# A helical minibinder against a ChbG/HpnK family deacetylase

The binder covered a mixed surface on its target, a ChbG/HpnK family deacetylase. A helix presented a tryptophan alongside charged side chains, a nearby loop offered a run of aspartate, histidine, proline and asparagine, and a further stretch was rich in basic residues. All structures and binding effects described here were inferred by computation, not observed in experiments.

Target sequence: MKDIVEKLGYLPTDKLLIIHADDAGLCFAENEATKKALEKGIVNSTSIMMPCSWAYEMAVYAKENPQFDYGIHLTLTCEWKNYKFGPVLSAAEVPSLVDKNGHFYPKRAMVKQNVNPSEVKKELKAQIELAIAWGVKPTHLDSHMFCLGLTKEIINVYRELGKEYNLAIFLSKQLLGDFNMETEKYILDTDFTIESVFTGEWKWFDGAGLDAYYKHAIESLQNGINIILIHPAFNNEEMQWVAIDHPNFGAEWRQVDFDFFTDKSTQKLLKEKEVKLITWRDIKKVLS

Starting binder, 64 residues: MTALEERALKIFLAANQASDDMTDEQADEYRDEFVNMAIEKINEGKSNADVADYLKEQMRKRFG

Computed backbone of the complex, before any changes:
């Protein structure tokens, strides 16, 4: 939609930004960092992993704080070594979605290789409906590890869910390409997409630092709609054990995400670069 | 564990996260082999990023 920036009330030359906290609901350390980040006013959108043990606590927070922007972080993977979870439906209802122990697959290729799209749709409807039943008023869908981009059929399920529940959905040809999913050809001209997407990279984390990456990202924003994806959590013993053997997006990484996006110097940088913060709630209003 | 071994292990774990080629069981079973490959490349003067890329290539070659 070529005029969405103007429908949002902005100029075509404005730099619009969503700073999106993924993985709410994962654990206590994730929820507390997410809540505090939203309350600081720079982080302006989040999405909740309904299969995770702390999703209920985050849903209660969302019900009590309806002013913030919440989505559903559609989940078909569990990448953690020991912190295992599975579908909200029983394994018997969605057997293609789980391994022999009833847990989600840890890697995108295993999801792509094994899942039945009708079972994907059934489970993801259940994730959305559980959030709504617990009092979340969602504005958007996105996906953990971008798994809704894996195949033509799964992308179609994603569109159908967005339409059925009247939610914006996060799609990006750039991100499909960056993850080598080879599915960007299945994105339709009528799909809303965001084509300026920033997510941390291990080479930055291991090198100059994620704070340097995020400063670079803010300085590289394009005219129109941009999104920065972060995963804030406190680096405590809980998060360290959740993320055992996971240096990418681990406890230390997630603490940097929290620190950078709650720092006053980041707010000053956004103001200096004339960045306009927007939410998925704003986008949903102009897409419907 | 030595500092070299800790660095090599961190690189292996990062490479495995970025790879679709190994199951969790294979990552546990072949950990020492890949850590030793990483140590060898570190000793050749390769950067962490170059070592990680090398390990991902070896994972694909063997398990891909």
């Amino acid at each position: 939609m070529k005029d969405i920036v103007e429908k949002l009330g902005y100029l075509p030359t404005d730099k619009l930004l969503i700073i999106h906290a993924d993985d709410a609901g994962l654990c206590f350390a994730e929820n507390e960092a997410t809540k505090k980040a939203l309350e600081k006013g720079i982080v302006n959108s989040t999405s909740i992993m309904m299969p995770c043990s702390w999703a209920y606590e985050m849903a209660v927070y969302a019900k009590e704080n309806p002013q913030f922007d919440y989505g559903i972080h559609l989940t078909l993977t569990c990448e953690w070594k020991n912190y295992k979870f599975g579908p909200v439906l029983s394994a018997a209802e969605v057997p293609s979605l789980v391994d022999k122990n009833g847990h989600f697959y840890p890697k995108r290729a295993m999801v792509k290789q094994n899942v039945n799209p009708s079972e994907v749709k059934k489970e993801l409807k259940a994730q959305i409906e559980l959030a709504i039943a617990w009092g979340v008023k969602p504005t958007h869908l996105d996906s953990h590890m971008f798994c809704l981009g894996l195949t033509k059929e799964i992308i179609n399920v994603y569109r159908e869910l967005g339409k059925e529940y009247n939610l914006a959905i996060f799609l990006s040809k750039q991100l499909l390409g960056d993850f080598n999913m080879e599915t960007e050809k299945y994105i339709l001209d009528t799909d809303f997409t965001i084509e300026s997407v920033f997510t941390g990279e291990w080479k930055w984390f291991d090198g100059a630092g994620l704070d340097a990456y995020y400063k670079h990202a803010i300085e590289s924003l394009q005219n129109g709609i941009n999104i920065i994806l972060i995963h804030p959590a406190f680096n405590n013993e809980e998060m360290q054990w959740v993320a055992i053997d996971h240096p990418n997006f681990g406890a230390e990484w997630r603490q940097v995400d929290f620190d950078f996006f709650t720092d006053k110097s980041t707010q000053k940088l956004l103001k200096e670069k004339e960045v306009k913060l927007i939410t998925w709630r704003d986008i949903k209003k102009v897409l419907s | 564990m030595t500092a070299l071994e800790e660095r090599a292990l961190k690189i292996f774990l990062a490479a495995n996260q970025a790879s679709d080629d190994m199951t969790d069981e294979q990552a546990d079973e072949y950990r020492d082999e890949f850590v030793n490959m990483a140590i060898e490349k570190i000793n050749e003067g390769k950067s962490n990023a170059d070592v990680a890329d090398y390990l991902k290539e070896q994972m694909r070659k063997r398990f891909g």

Each variant carried a single swap in the binder and was compared with the working design, the best one up to that point.

1. Predicted affinity for Asn48→Asp: compromised. In the binder's third helix, Asn48 had rested against the target's Asp206 and hydrogen-bonded to it. Aspartate has nearly the same shape, but it cannot donate that bond, and it set a negative charge beside another. Repulsion was the likely cost, and Asn48 stayed.

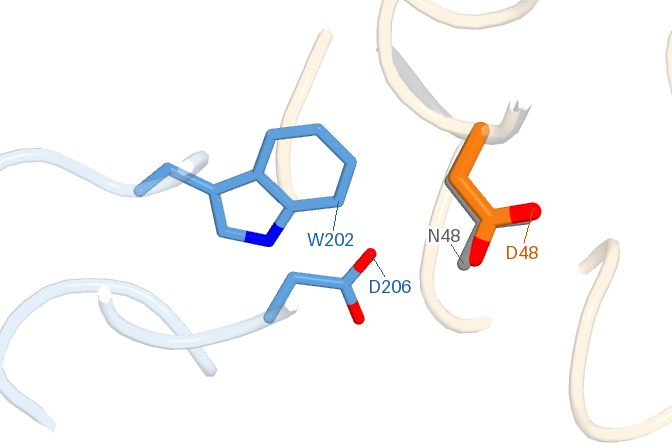
Asn48→Asp is shown with the target's Trp202 and Asp206, with the old side chain in gray, the new one in orange and target residues in blue. These views use one predicted model apiece and draw its polar contacts as dashes; the text follows the consensus of the predictions, so the two can differ.

2. The Ala18→Glu substitution was predicted to enhance affinity for the target. Ala18, in the first helix, had made no lasting contact, and glutamate only grazed the target's Trp202 and Asn248. Elsewhere, the backbone of binder Ala14 gained a hydrogen bond to Asn248, and binder Asp24 settled against the target's Pro106. The benefit may therefore have been indirect, arising from how the binder sat. Glu18 entered the working design.

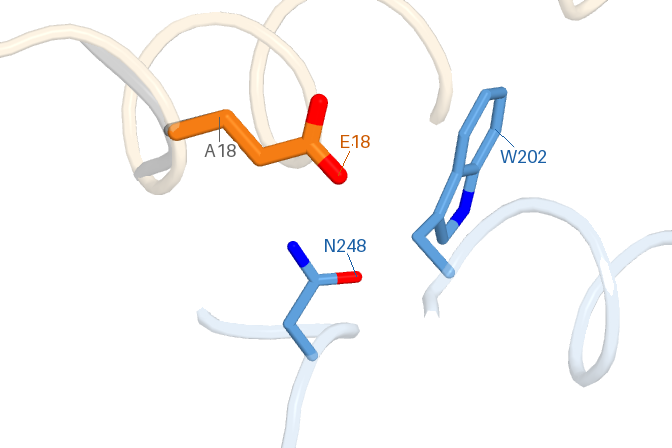
Ala18→Glu is shown with the target's Trp202 and Asn248.

3. Our model suggested that Leu13→Val severely hindered recognition of the target. Leu13, in the first helix, had lain against the target's Asp245 and Pro247. With valine, no binding arrangement could be modelled reliably, so the new contacts were unknown. Valine is shorter and less suited to helices, and either property could have unseated this part of the binder. Leu13 was kept.

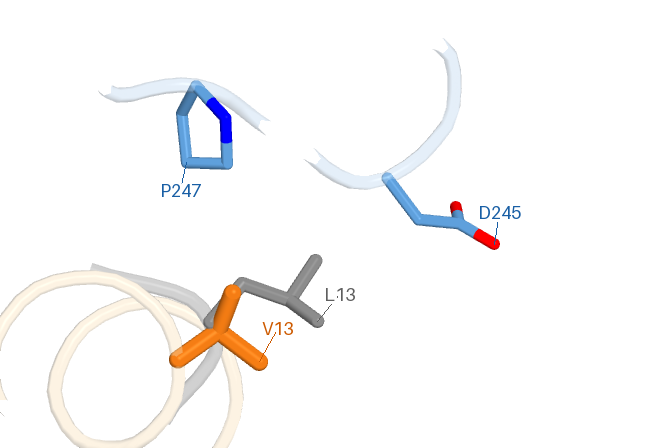
Leu13→Val is shown with the target's Asp245 and Pro247.

4. Computed engagement of the target by the Gln17→Asn variant intensified. In the working design, Gln17 of the first helix had leaned on the target's His246 and Asn248 and hydrogen-bonded to the Asn248 backbone. Asparagine preserved these contacts and also bonded to His246. Binder Glu18 gained a hydrogen bond to Asn248, and binder Asp20 to the backbone of target Arg108, although Ala14 lost its bond to Asn248. The shorter amide apparently fitted this loop better, and it was carried forward.

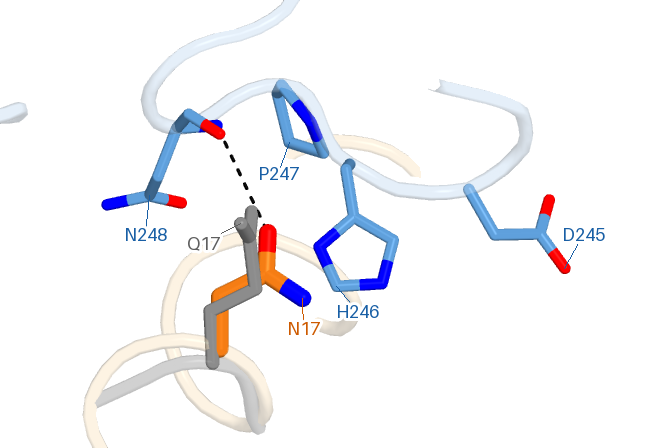
Gln17→Asn is shown with the target's Asp245, His246, Pro247 and Asn248.

5. In the Asn17→Leu variant, predicted recognition was poorer than in the working design. Leucine nestled against the target's His246, Pro247 and Asn248, but could not reproduce the amide's hydrogen bonds. The bonds just gained by binder Glu18 and Asp20 also disappeared, as did the salt bridge from binder Asp24 to target Lys84, while Ala14 recovered its bond. Nonpolar contact seemed a poor exchange for polar pairing here, and Asn17 remained.

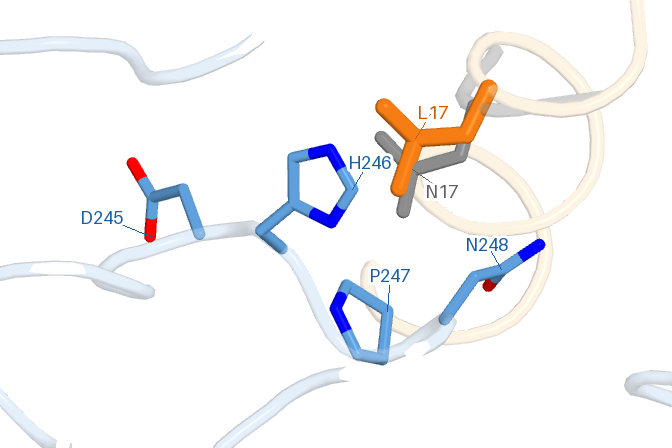
Asn17→Leu is shown with the target's Asp245, His246, Pro247 and Asn248.

6. Predicted affinity for Ala14→Asp: sharply compromised. The methyl group of Ala14, in the first helix, had rested on the target's Trp202. Aspartate left that ring, bonded to Asn248 and brought its charge near the target's Asp206. Binder Asn17 and Glu18 lost their hydrogen bonds to Asn248, and new links from binder Lys10 to Asp206 and from Glu18 to Trp202 did not compensate. Both bulk and charge may have told against the swap, which was dropped.

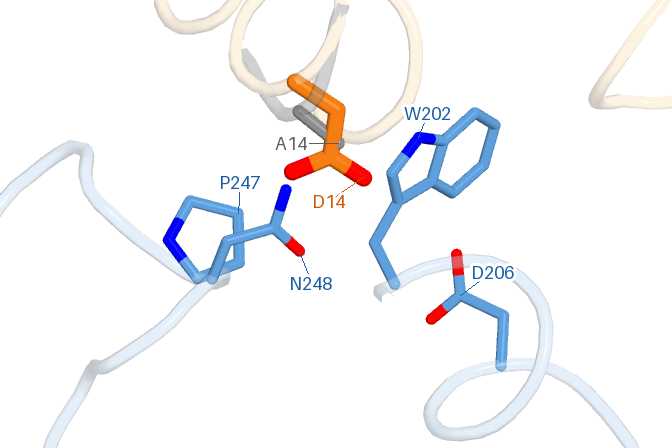
Ala14→Asp is shown with the target's Trp202, Asp206, Pro247 and Asn248.

7. The Asn16→Gly substitution reduced modelled affinity for the target. Asn16, in the first helix, had held the target's Lys107 through both its backbone and its side chain. Glycine retained only the backbone bond, and the contacts of binder Asn17 and Glu18 with target Asn248 were rearranged or lost. The missing polar group and glycine's tendency to loosen helices were both plausible causes. Asn16 was retained.

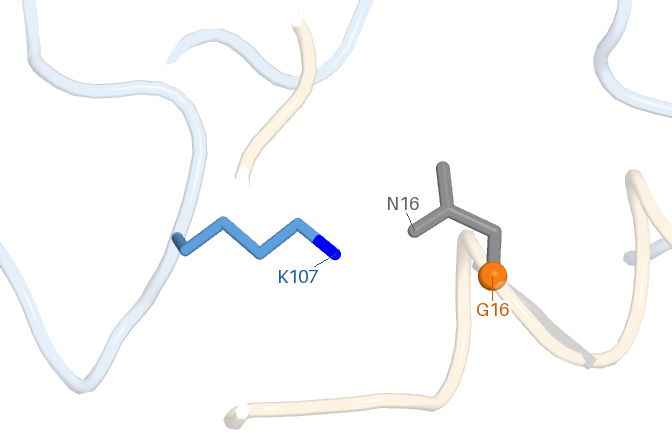
Asn16→Gly is shown with the target's Lys107.

8. Our model suggested that Asp20→Met hindered recognition of the target. From the loop after the first helix, Asp20 had hydrogen-bonded to the backbone of the target's Arg108 and Ala109 and lain against Ala109. Methionine merely rested on Arg108. A carboxylate readily accepts bonds from backbone NH groups, a role that methionine probably could not fill. The working design kept Asp20.

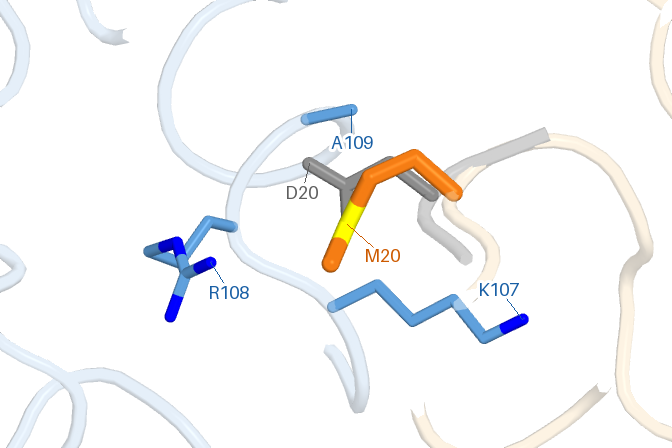
Asp20→Met is shown with the target's Lys107, Arg108 and Ala109.

9. Engagement of the target by the Ala52→Phe variant was predicted to intensify. Ala52, in the third helix, had scarcely reached the target's Trp202, whereas phenylalanine pressed against both Trp202 and Lys203. An aromatic ring suits an indole and the hydrocarbon stem of a lysine. This added packing apparently outweighed the loss of hydrogen bonds from binder Asn17 and Glu18 to target Asn248, and of the salt bridge from binder Asp24 to target Lys84. Phe52 joined the working design.

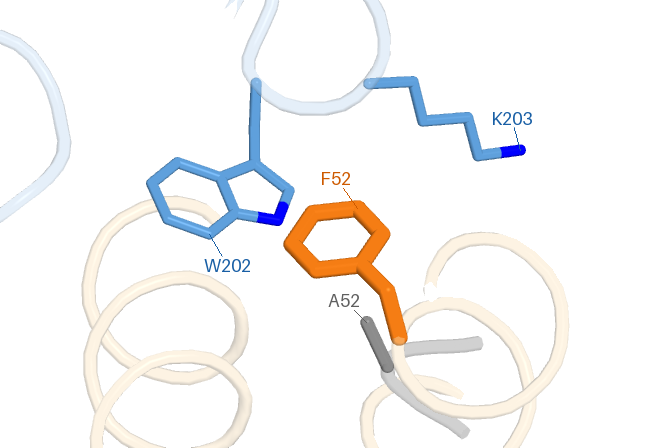
Ala52→Phe is shown with the target's Trp202 and Lys203.

10. In the Glu18→Ile variant, computed recognition was about equal to that of the working design. Glutamate had brushed the target's Trp202 and Asn248, and isoleucine brushed Arg108 and Asn248. Among other shifts, binder Ile11 replaced Lys10 against Trp202, and Asn17 regained its bond to the Asn248 backbone. Such different side chains performing alike suggested that this peripheral position did not require a charge. Glu18 stayed.

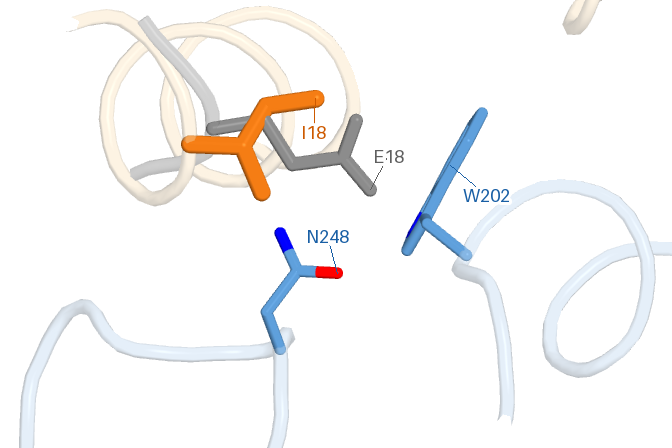
Glu18→Ile is shown with the target's Trp202 and Asn248.

11. Predicted affinity for Ala14→Asn: greatly compromised. Alanine had touched the target's Trp202 and bonded to Asn248 through its own backbone. Asparagine contacted Trp202, Pro247 and Asn248, and hydrogen-bonded to the side chain and backbone of Asn248. These richer contacts did not explain the result. Since a neutral amide fared badly, as aspartate had, the site probably disfavored larger polar groups regardless of charge. Ala14 was kept.

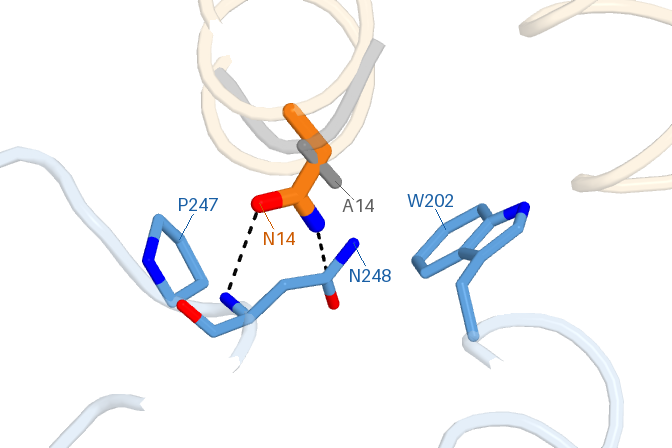
Ala14→Asn is shown with the target's Trp202, Pro247 and Asn248.

12. The Phe52→Tyr substitution was essentially neutral with respect to predicted affinity. Tyrosine lay against the target's Trp202 and Lys203 as phenylalanine had, while binder Ala14 and Glu18 gained contacts with target Asn248. The shared ring appeared to do the work, with no clear benefit from the hydroxyl. Phe52 remained.

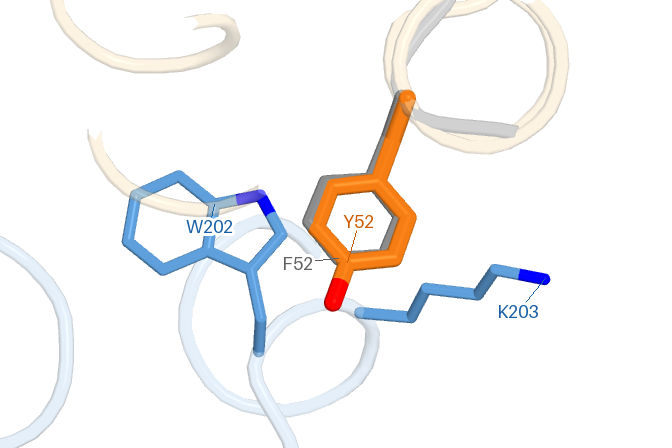
Phe52→Tyr is shown with the target's Trp202 and Lys203.

13. Our model suggested that Ala49→Arg strongly hindered recognition of the target. At this third-helix position, both residues touched the target's Lys203, and the only other change was that binder Asn48 came to rest on target Asp206. The contacts thus left the loss unexplained, although a long, positive side chain beside a lysine could bring crowding or repulsion. Ala49 was retained.

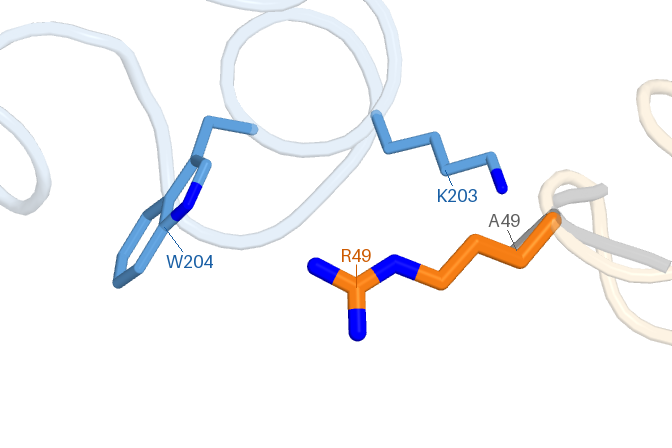
Ala49→Arg is shown with the target's Lys203 and Trp204.

14. Modelled engagement of the target by the Asn16→Asp variant persisted much as before. Aspartate kept the backbone bond to the target's Lys107 and exchanged the side-chain hydrogen bond for a salt bridge, with small contact shifts elsewhere. Either polar partner seemed to satisfy the lysine, perhaps because the cost of stripping water from a charge offset the added attraction. The swap was not adopted.

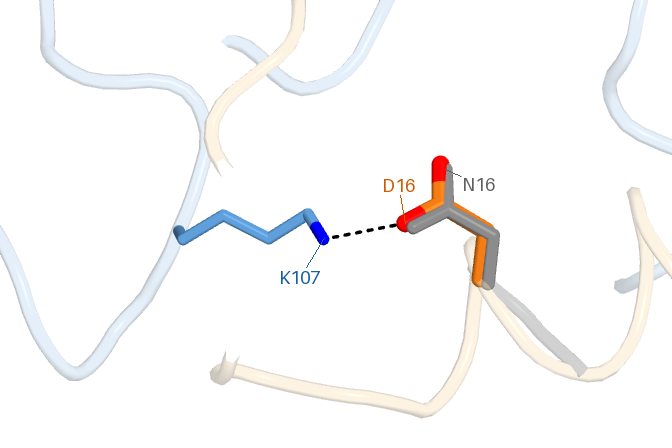
Asn16→Asp is shown with the target's Lys107.

The best design overall combined Gln17→Asn + Ala18→Glu + Ala52→Phe. It was predicted to bind far better than the starting design, and its interface was modelled with confidence.

Final binder: MTALEERALKIFLAANNESDDMTDEQADEYRDEFVNMAIEKINEGKSNADVFDYLKEQMRKRFG

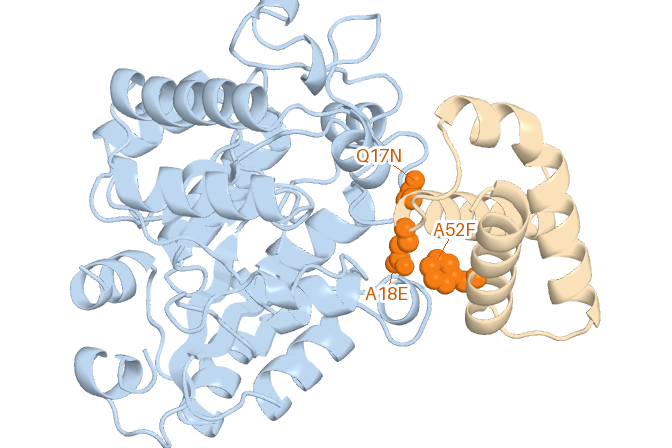
The whole final complex is shown with the target in pale blue, the binder in pale orange and the side chains that differ from the start as orange spheres.

## What the predictions favored

Around the target's Trp202 and Lys203, the predictions favored an aromatic ring at binder position 52, either phenylalanine or tyrosine, with small alanines at 14 and 49. Along the target loop from Asp245 to Asn248, they favored leucine at 13 and the short amide of asparagine at 17. Target Lys107 was best met by asparagine or aspartate at 16, and the backbone at Arg108 by aspartate at 20. Binder position 18 accepted glutamate or isoleucine. Salt bridges from binder Lys10, Arg31 and Asp53 to target Glu252, Asp245 and Lys203, respectively, also appeared in the final model but were not tested by swaps.

The predictions disfavored an acid at binder position 48 facing target Asp206, and nonpolar replacements at 17 and 20 or glycine at 16. The heaviest predicted penalties came from valine at 13, aspartate or asparagine at 14, and arginine at 49.